Substitutions in a minibinder against the UPF0738 protein ABW02_12355

The target was the UPF0738 protein ABW02_12355 from Bacillaceae.

Target sequence: MKQKWQIKETIKKENELVFQLQEDVNLENAKACGQILVDSDALAFIYLLEKENEYVYLEIPESLWKDCKQALESNSSFFVKDEKGHLLLENFKEELEYLIENIRGNGNYGEDMEKGVSSVFL

Starting sequence of the 64-residue minibinder: GDEEKLKKVKEFFKKNPDISDRFKKILEEKGLEKLIKKMKLAVEVNQYKEEQREKLKELLKKIE

In silico complex, binder last:
Amino acid sequence: MKQKWQIKETIKKENELVFQLQEDVNLENAKACGQILVDSDALAFIYLLEKENEYVYLEIPESLWKDCKQALESNSSFFVKDEKGHLLLENFKEELEYLIENIRGNGNYGEDMEKGVSSVFL
Amino acid sequence: GDEEKLKKVKEFFKKNPDISDRFKKILEEKGLEKLIKKMKLAVEVNQYKEEQREKLKELLKKIE
Repeated sequence: MKQKWQIKETIKKENELVFQLQEDVNLENAKACGQILVDSDALAFIYLLEKENEYVYLEIPESLWKDCKQALESNSSFFVKDEKGHLLLENFKEELEYLIENIRGNGNYGEDMEKGVSSVFL
Repeated sequence: GDEEKLKKVKEFFKKNPDISDRFKKILEEKGLEKLIKKMKLAVEVNQYKEEQREKLKELLKKIE
């Protein structure tokens, strides 16, 4: 089973949104894959990371989507951070914007996901 | 072989047009191997509602 990482909180800076990881999570040698997937059951976006030749899922739940919208509107960069360092989440804006549009009017994602995305991002 | 897998994938796209938009683009730009990997990831993360995920699982089983 792939690892799923939880975001403890967001840190908003003028041109950056930083996803702060829980204290027991370590970014060492993690790579940003530049892809976002959707967990339609959990109402979350999943940014794909890779660590030690396995995928790691950074879970971005609905509770953080307003921060994500603000960051999109300000053309901010997105980062994930542990205690020691940070990692640029490459292609985040492009992937998220694509998914917002792809989910629009798309019943395959389920009604709750479609409504949640529309309510916050559209 | 890859030709038979591709045929089954294209039939899936015809039967499931609403699910296929991103997958069609991946097939065209990145090829079949990347598409299969992406479909497996979508199932694993619970992308789409359960009915649609079951269709993807069934396709993946046939082309494995």

Every structure, gain and loss described here was computed, and none was measured.

The first mutant, Y48S, was strongly disfavored by the calculation relative to the starting design. Binder Tyr48, in the loop between helices 3 and 4, had rested against target Asn108 and Tyr109 while its backbone hydrogen-bonded to target Ser40. The mutant could not be placed reliably on the target. Serine keeps the backbone and a hydroxyl group, so the missing aromatic ring was the likely cause.

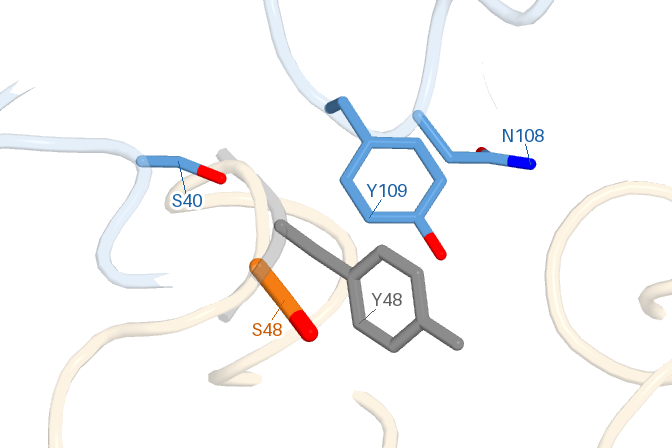
Y48S laid onto the starting pose near target Ser40, Asn108 and Tyr109, with the old side chain gray, the new one orange and target residues blue. Dashes in these pictures mark polar contacts in a single prediction; only those that persist from model to model count as bonds in the text.

The calculation also heavily disfavored L41W. Leu41, on binder helix 3, had lain against Tyr55 in a target strand, and no dependable complex was predicted with tryptophan there. Both residues are hydrophobic, which suggested a problem of size: the rigid indole probably needed more room than lay between helix and strand.

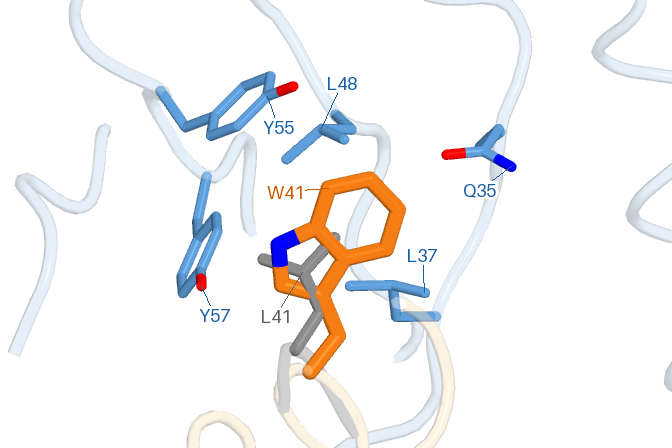
L41W with target Gln35, Leu37, Leu48, Tyr55 and Tyr57.

A mutant combining D21T and V45N was disfavored by a wide margin. Binder Asp21, in helix 2, had only grazed target Tyr98, whereas Val45, at the end of helix 3, had nestled among target Leu37, Ile46 and Tyr57. The mutant's position on the target was uncertain. A polar amide would be expected to suit that hydrophobic patch poorly, although neither substitution was tested alone.

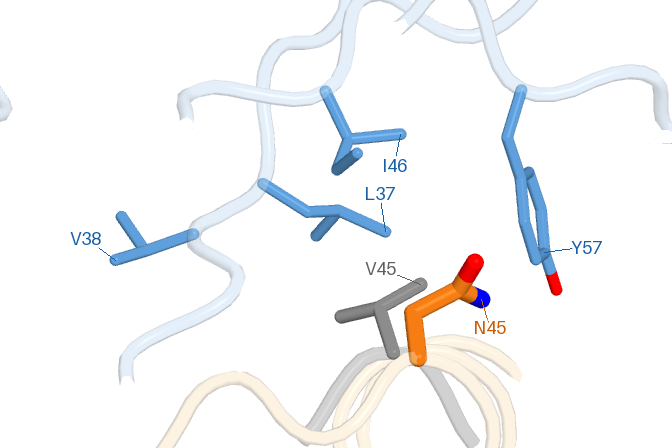
V45N overlaid on the starting pose among target Leu37, Val38, Ile46 and Tyr57.

K49Y was strongly disfavored. Lys49, in the binder's loop, had formed a main-chain hydrogen bond with the backbone of target Asn108 and had touched target Gly110. With tyrosine, no convincing arrangement emerged. Since tyrosine can make the same backbone bond, the original contacts did not readily explain the loss.

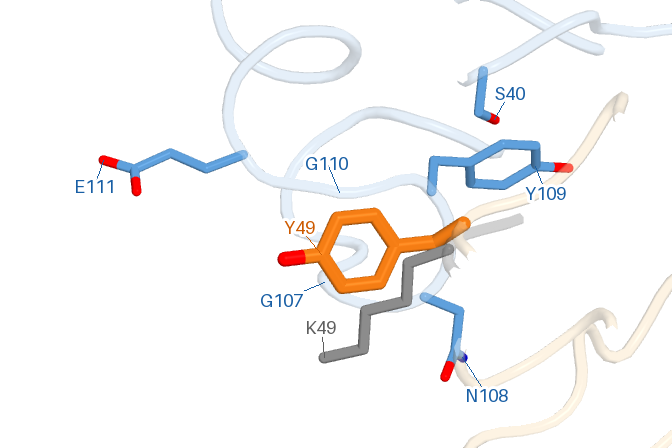
K49Y superimposed on the starting pose beside target Asn108, Tyr109, Gly110 and Glu111.

The substitution R53H was disfavored too, though less severely. Arg53, in binder helix 4, had made a salt bridge with Asp41 in a target loop, and the mutant gave no trustworthy model of the complex. Histidine is shorter than arginine and mostly uncharged at neutral pH, so it probably lacked both the reach and the charge for that pairing.

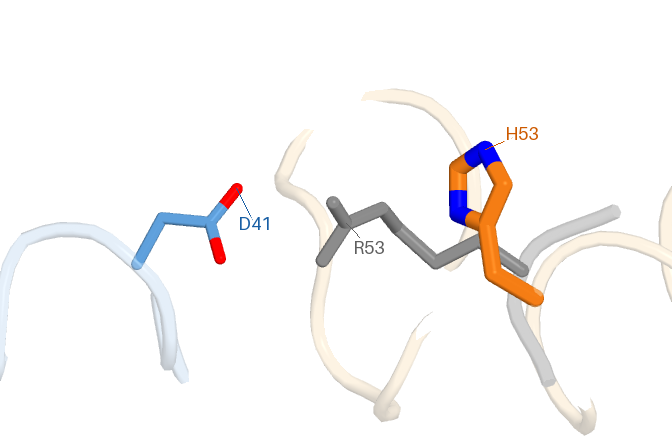
R53H with target Asp41.

With K49L, the calculation again strongly disfavored the mutant. Its placement was too uncertain to show whether the binder's contacts with target Asn108 and Gly110 survived. Leucine offers a hydrocarbon surface, as the stem of lysine does, but it is branched and uncharged. Hydrocarbon alone was apparently not enough at this position.

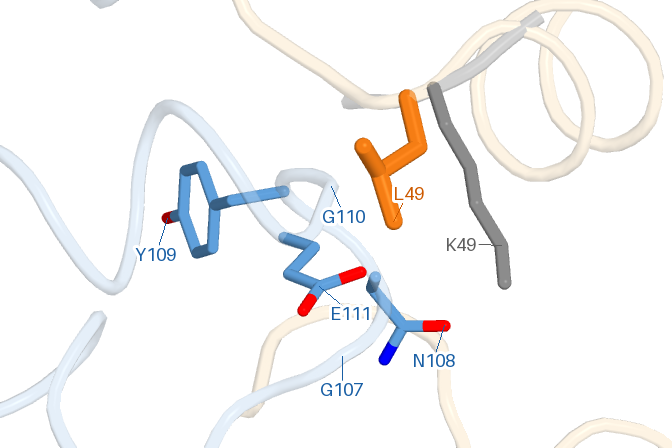
K49L laid onto the starting pose alongside target Gly107 through Glu111.

Reversing the charge at the same position, in K49E, was also heavily disfavored. Where binder Lys49 had lain along target Asn108 and Gly110, no reliable contacts could be assigned to glutamate. Aromatic, aliphatic and acidic replacements had now all fared badly. Each removed a positive charge near target Glu111, a possible common cause, but the starting model showed no salt bridge there to support the idea.

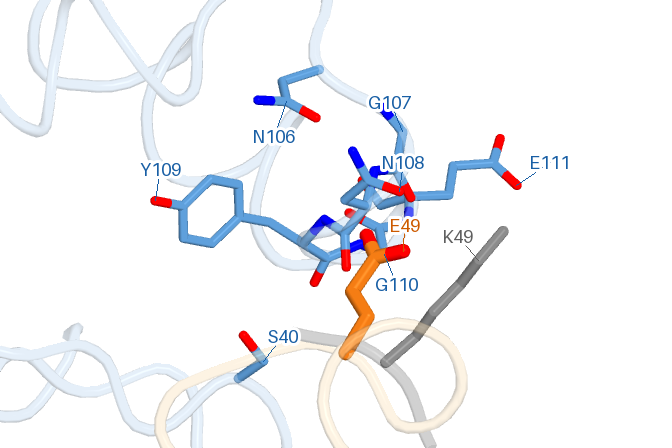
K49E overlaid on the starting pose with target Ser40 and Asn106 through Glu111.

N46P was sharply disfavored by the calculation. Binder Asn46, at the start of the loop, had paired backbone to backbone with target Ser40 and leaned on target Asp41. The mutant had no well-defined binding mode. Proline lacks an amide hydrogen and restricts backbone rotation, and either property could have disrupted this pairing.

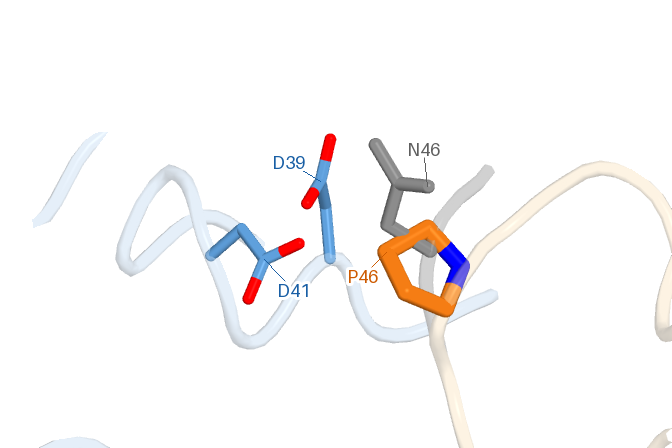
N46P beside target Asp39 and Asp41.

The double mutant carrying Y48N and R53Y was strongly disfavored. It removed both the binder ring that had met target Asn108 and Tyr109 and the positive charge that had paired with target Asp41, and it could not be positioned with confidence. The result agreed with the earlier losses at these positions, but the share due to each substitution remained unknown.

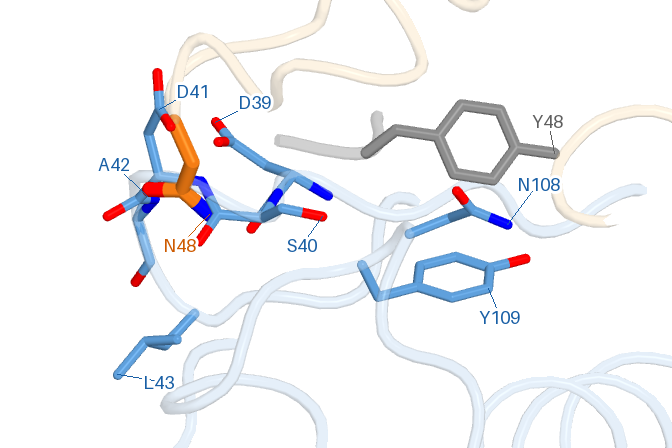
Y48N superimposed on the starting pose near target Ser40, Asp41, Asn108 and Tyr109.

Together, V45K and Y48D were likewise disfavored by a large margin. Binder Val45 had covered target Leu37, Ile46 and Tyr57, and binder Tyr48 had adjoined target Asn108 and Tyr109. No credible complex was obtained with charged residues in their places. Stripping water from a charge is costly, and the new aspartate may also have been repelled by target Asp41, but these effects could not be separated.

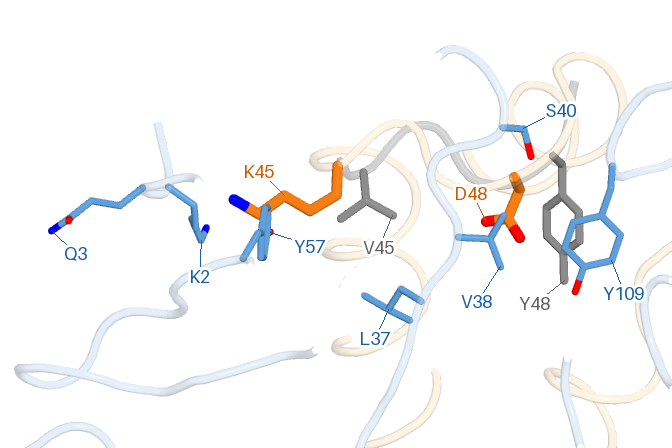
V45K and Y48D laid onto the starting pose with target Leu37, Val38, Ser40, Tyr57 and Tyr109.

The calculation strongly disfavored Y48R. Arginine is long and ends in a flat group that can stack on rings, yet it yielded no dependable replacement for the packing of binder Tyr48 on target Asn108 and Tyr109. With both a small polar residue and a large charged one disfavored singly, the position seemed to need the tyrosine ring more than mere bulk.

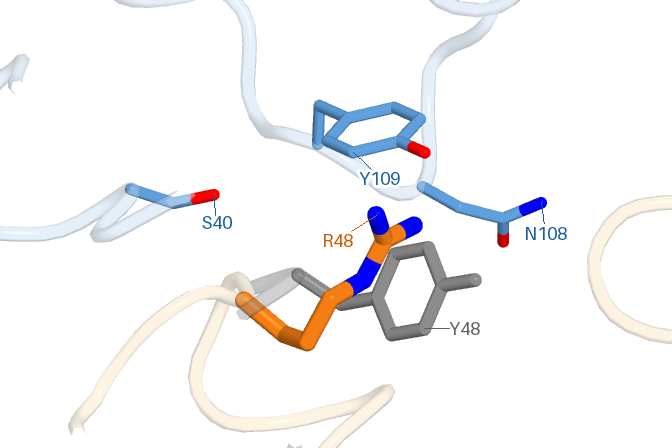
Y48R overlaid on the starting pose beside target Ser40, Asn108 and Tyr109.

Pairing D21T with Q47F gave another heavily disfavored mutant. Binder Asp21 had made only glancing contact with target Tyr98. Gln47, in the binder's loop, had hydrogen-bonded to the backbone of target Val38 through both its main chain and its side chain, while fitting against target Val38 and Tyr109. The mutant's contacts were unresolved. Phenylalanine cannot supply the side-chain bond, a plausible cause of the loss, though D21T may have contributed.

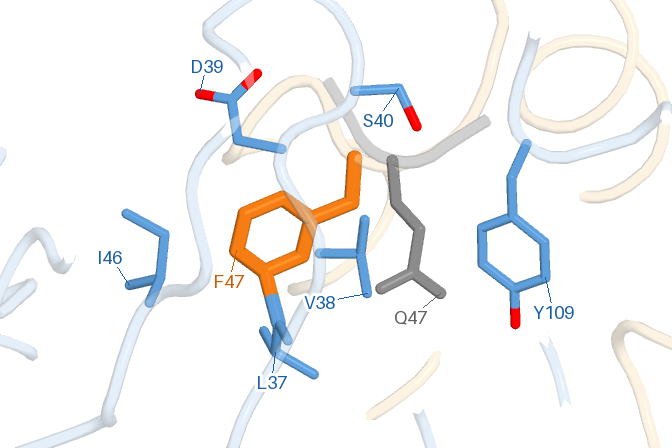
Q47F among target Leu37, Val38, Ser40, Ile46 and Tyr109.

D18I with Q47G was also strongly disfavored, leaving the starting sequence as the best design so far. Binder Asp18, in the loop before helix 2, had hydrogen-bonded through its backbone to target Asn108. Glycine at binder position 47 removed the amide that had reached target Val38 and probably loosened the loop. No reliable complex was predicted, and either substitution could have been responsible.

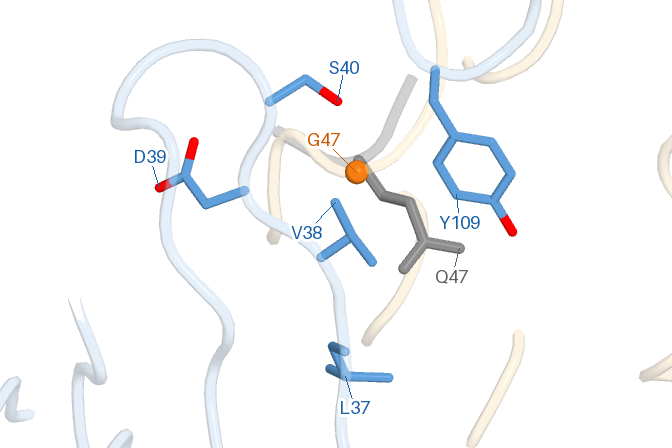
Q47G with target Leu37 through Ser40 and Tyr109.

K38I was strongly favored by the calculation and was carried forward. On binder helix 3, Lys38 had hydrogen-bonded to target Gln35 and touched target Leu37, whereas Ile38 simply packed against Gln35. Other contacts shifted as well. Binder Arg22 gained a hydrogen bond to the backbone of target Ile36 and contact with target Leu99, and binder Leu41 reached target Leu48. Meanwhile, binder Lys37 lost its hydrogen bond and packing with target Tyr55, and binder Glu44 stopped packing against target Lys2.

Replacing a flexible, charged side chain with a compact hydrophobic one may have let the helices settle better against this partly nonpolar surface. A hydrogen bond is not always worth keeping if the group that makes it must shed water to do so.

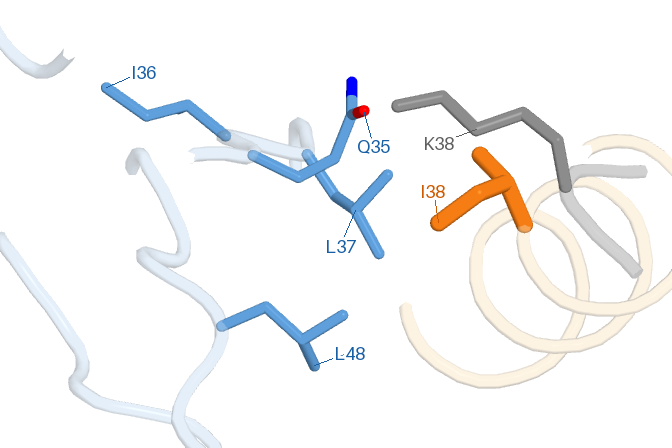
K38I beside target Gln35, Ile36, Leu37 and Leu48.

Added to the K38I design, R22F was heavily disfavored. Arg22, on binder helix 2, had formed a salt bridge with target Glu95, bonded to the backbone of target Ile36, and lain against Tyr98 and Leu99 on a target helix. The mutant could not be placed with any certainty. Phenylalanine can make neither polar interaction, and in this sequence its ring apparently did not make up for them.

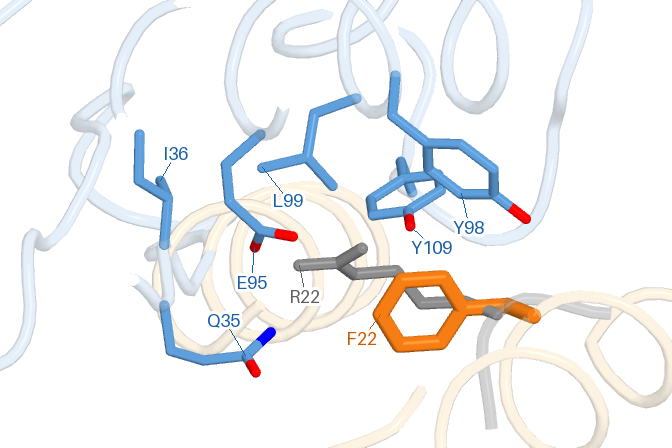
R22F laid onto the K38I design's pose near target Ile36, Glu95, Tyr98 and Leu99.

Q47P, also made in the K38I design, was strongly disfavored. Proline has neither the backbone amide hydrogen nor the side-chain amide of binder Gln47, so it was poorly equipped to reproduce the bonding to target Val38, and no convincing complex emerged. This single substitution showed that position 47 was sensitive in its own right, although it could not distinguish a distorted loop from a missing side chain.

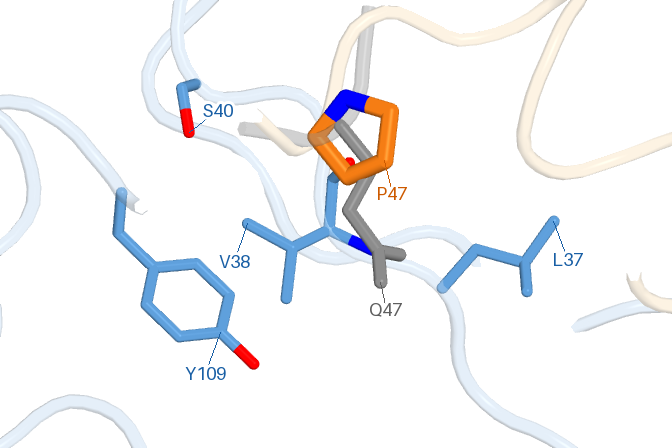
Q47P with target Leu37, Val38, Ser40 and Tyr109.

The calculation favored L41A, which joined K38I in the best design so far. In the K38I design, binder Leu41 had contacted target Leu48, Tyr55 and Tyr57. Alanine gave up Leu48 but stayed against the tyrosines. Nearby, binder Lys37 regained its packing on target Tyr55 and formed a salt bridge with target Glu50, and binder Glu44 again lay against target Lys2. A smaller side chain probably let helix 3 sit more snugly on the target's strands, a reading consistent with the poor result for tryptophan.

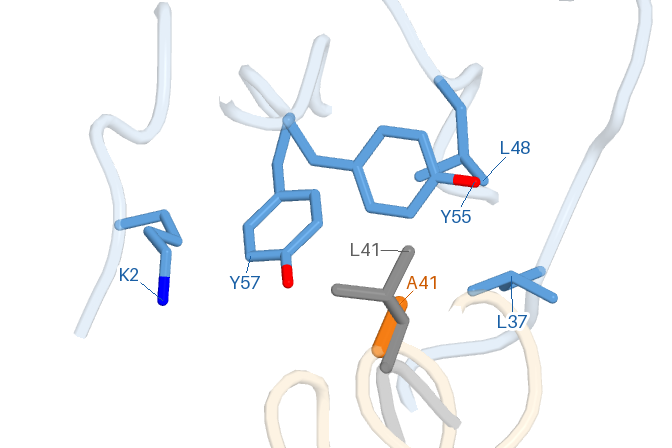
L41A among target Lys2, Leu37, Leu48, Tyr55 and Tyr57.

Trimming the same position further, with A41G, was disfavored, so alanine was retained. Binder Ala41 had fitted against target Tyr55 and Tyr57, whereas glycine only brushed target Leu37 and Tyr57. Glycine also tends to destabilize helices. A methyl group thus appeared large enough to provide packing and small enough to avoid crowding.

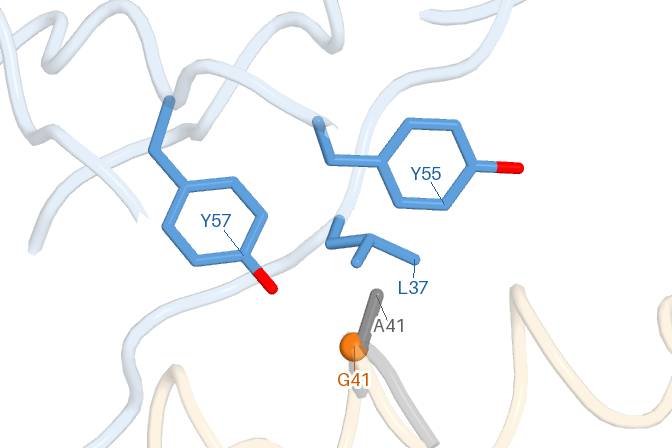
A41G with target Leu37, Tyr55 and Tyr57.

R22F and E44L, introduced together into the design carrying K38I and L41A, were favored by the calculation, and both were kept. Binder Phe22 lost the arginine's links to target Ile36, Glu95 and Tyr98, but it stayed against target Leu99 and reached target Leu37. Binder Lys25 took over the salt bridge with target Glu95. On binder helix 3, Glu44 had touched target Met1, Lys2 and Tyr57, with a salt bridge to Lys2 and hydrogen bonds to Tyr57 and the Lys2 backbone. Leu44 still packed against Lys2 and Tyr57 and hydrogen-bonded to Lys2 through its own backbone.

Both substitutions exchanged polar side-chain interactions for nonpolar packing, which may have lowered the cost of excluding water from the interface. Neither could be credited alone. R22F had been heavily disfavored in a design lacking both L41A and E44L, so its effect may have depended on those changes, or E44L may have outweighed a continuing cost.

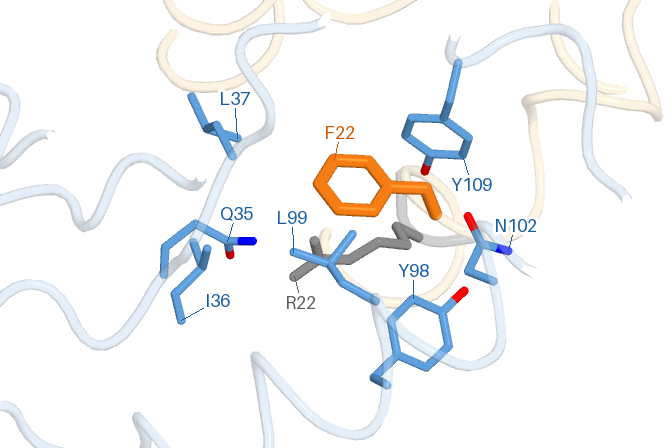
R22F among target Gln35, Ile36, Leu37, Tyr98 and Leu99.

This mutant, carrying R22F, K38I, L41A and E44L, was the best of the series. It was strongly favored over the starting design, and its interface was predicted with confidence.

Final sequence: GDEEKLKKVKEFFKKNPDISDFFKKILEEKGLEKLIKIMKAAVLVNQYKEEQREKLKELLKKIE

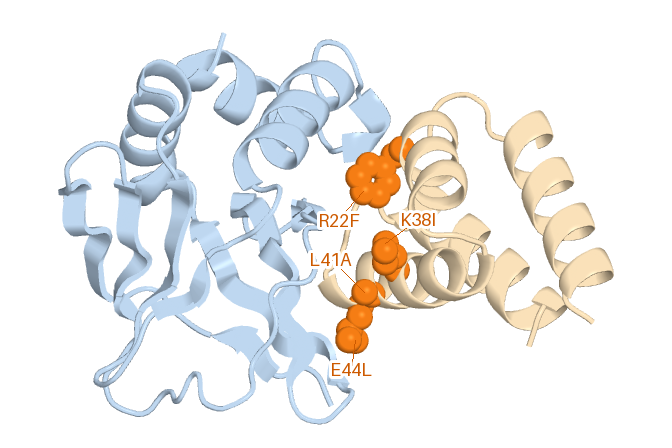
The whole final complex, with the target pale blue, the binder pale orange and the side chains that differ from the start shown as orange spheres.

Taken together, the predictions favored a binder whose loop at positions 46 to 49 hydrogen-bonded through its backbone to target Val38, Ser40 and Asn108. The preferred side chains there were asparagine at 46, a glutamine amide at 47 to reach the target's backbone, a tyrosine ring at 48 against target Asn108 and Tyr109, and lysine at 49, for reasons the contacts left unclear. On either side of the loop, they favored binder Arg53 opposite target Asp41 and, on the evidence of double mutants only, a hydrophobic Val45 against target Leu37, Ile46 and Tyr57.

Along the binder's helices, the predictions favored nonpolar side chains of suitable size: isoleucine at 38 against target Gln35, and alanine at 41 against target Tyr55 and Tyr57. With those in place, phenylalanine at 22, on target Leu37 and Leu99, and leucine at 44, on target Lys2 and Tyr57, were favored as a pair, with binder Lys25 meeting the charge of target Glu95. The changes they weighed against were proline at 46 or 47, loss of the ring at 48, loss of the positive side chain at 49 or 53, tryptophan or glycine at 41, probably polar or charged residues at 45, and phenylalanine at 22 without the accompanying changes in helix 3.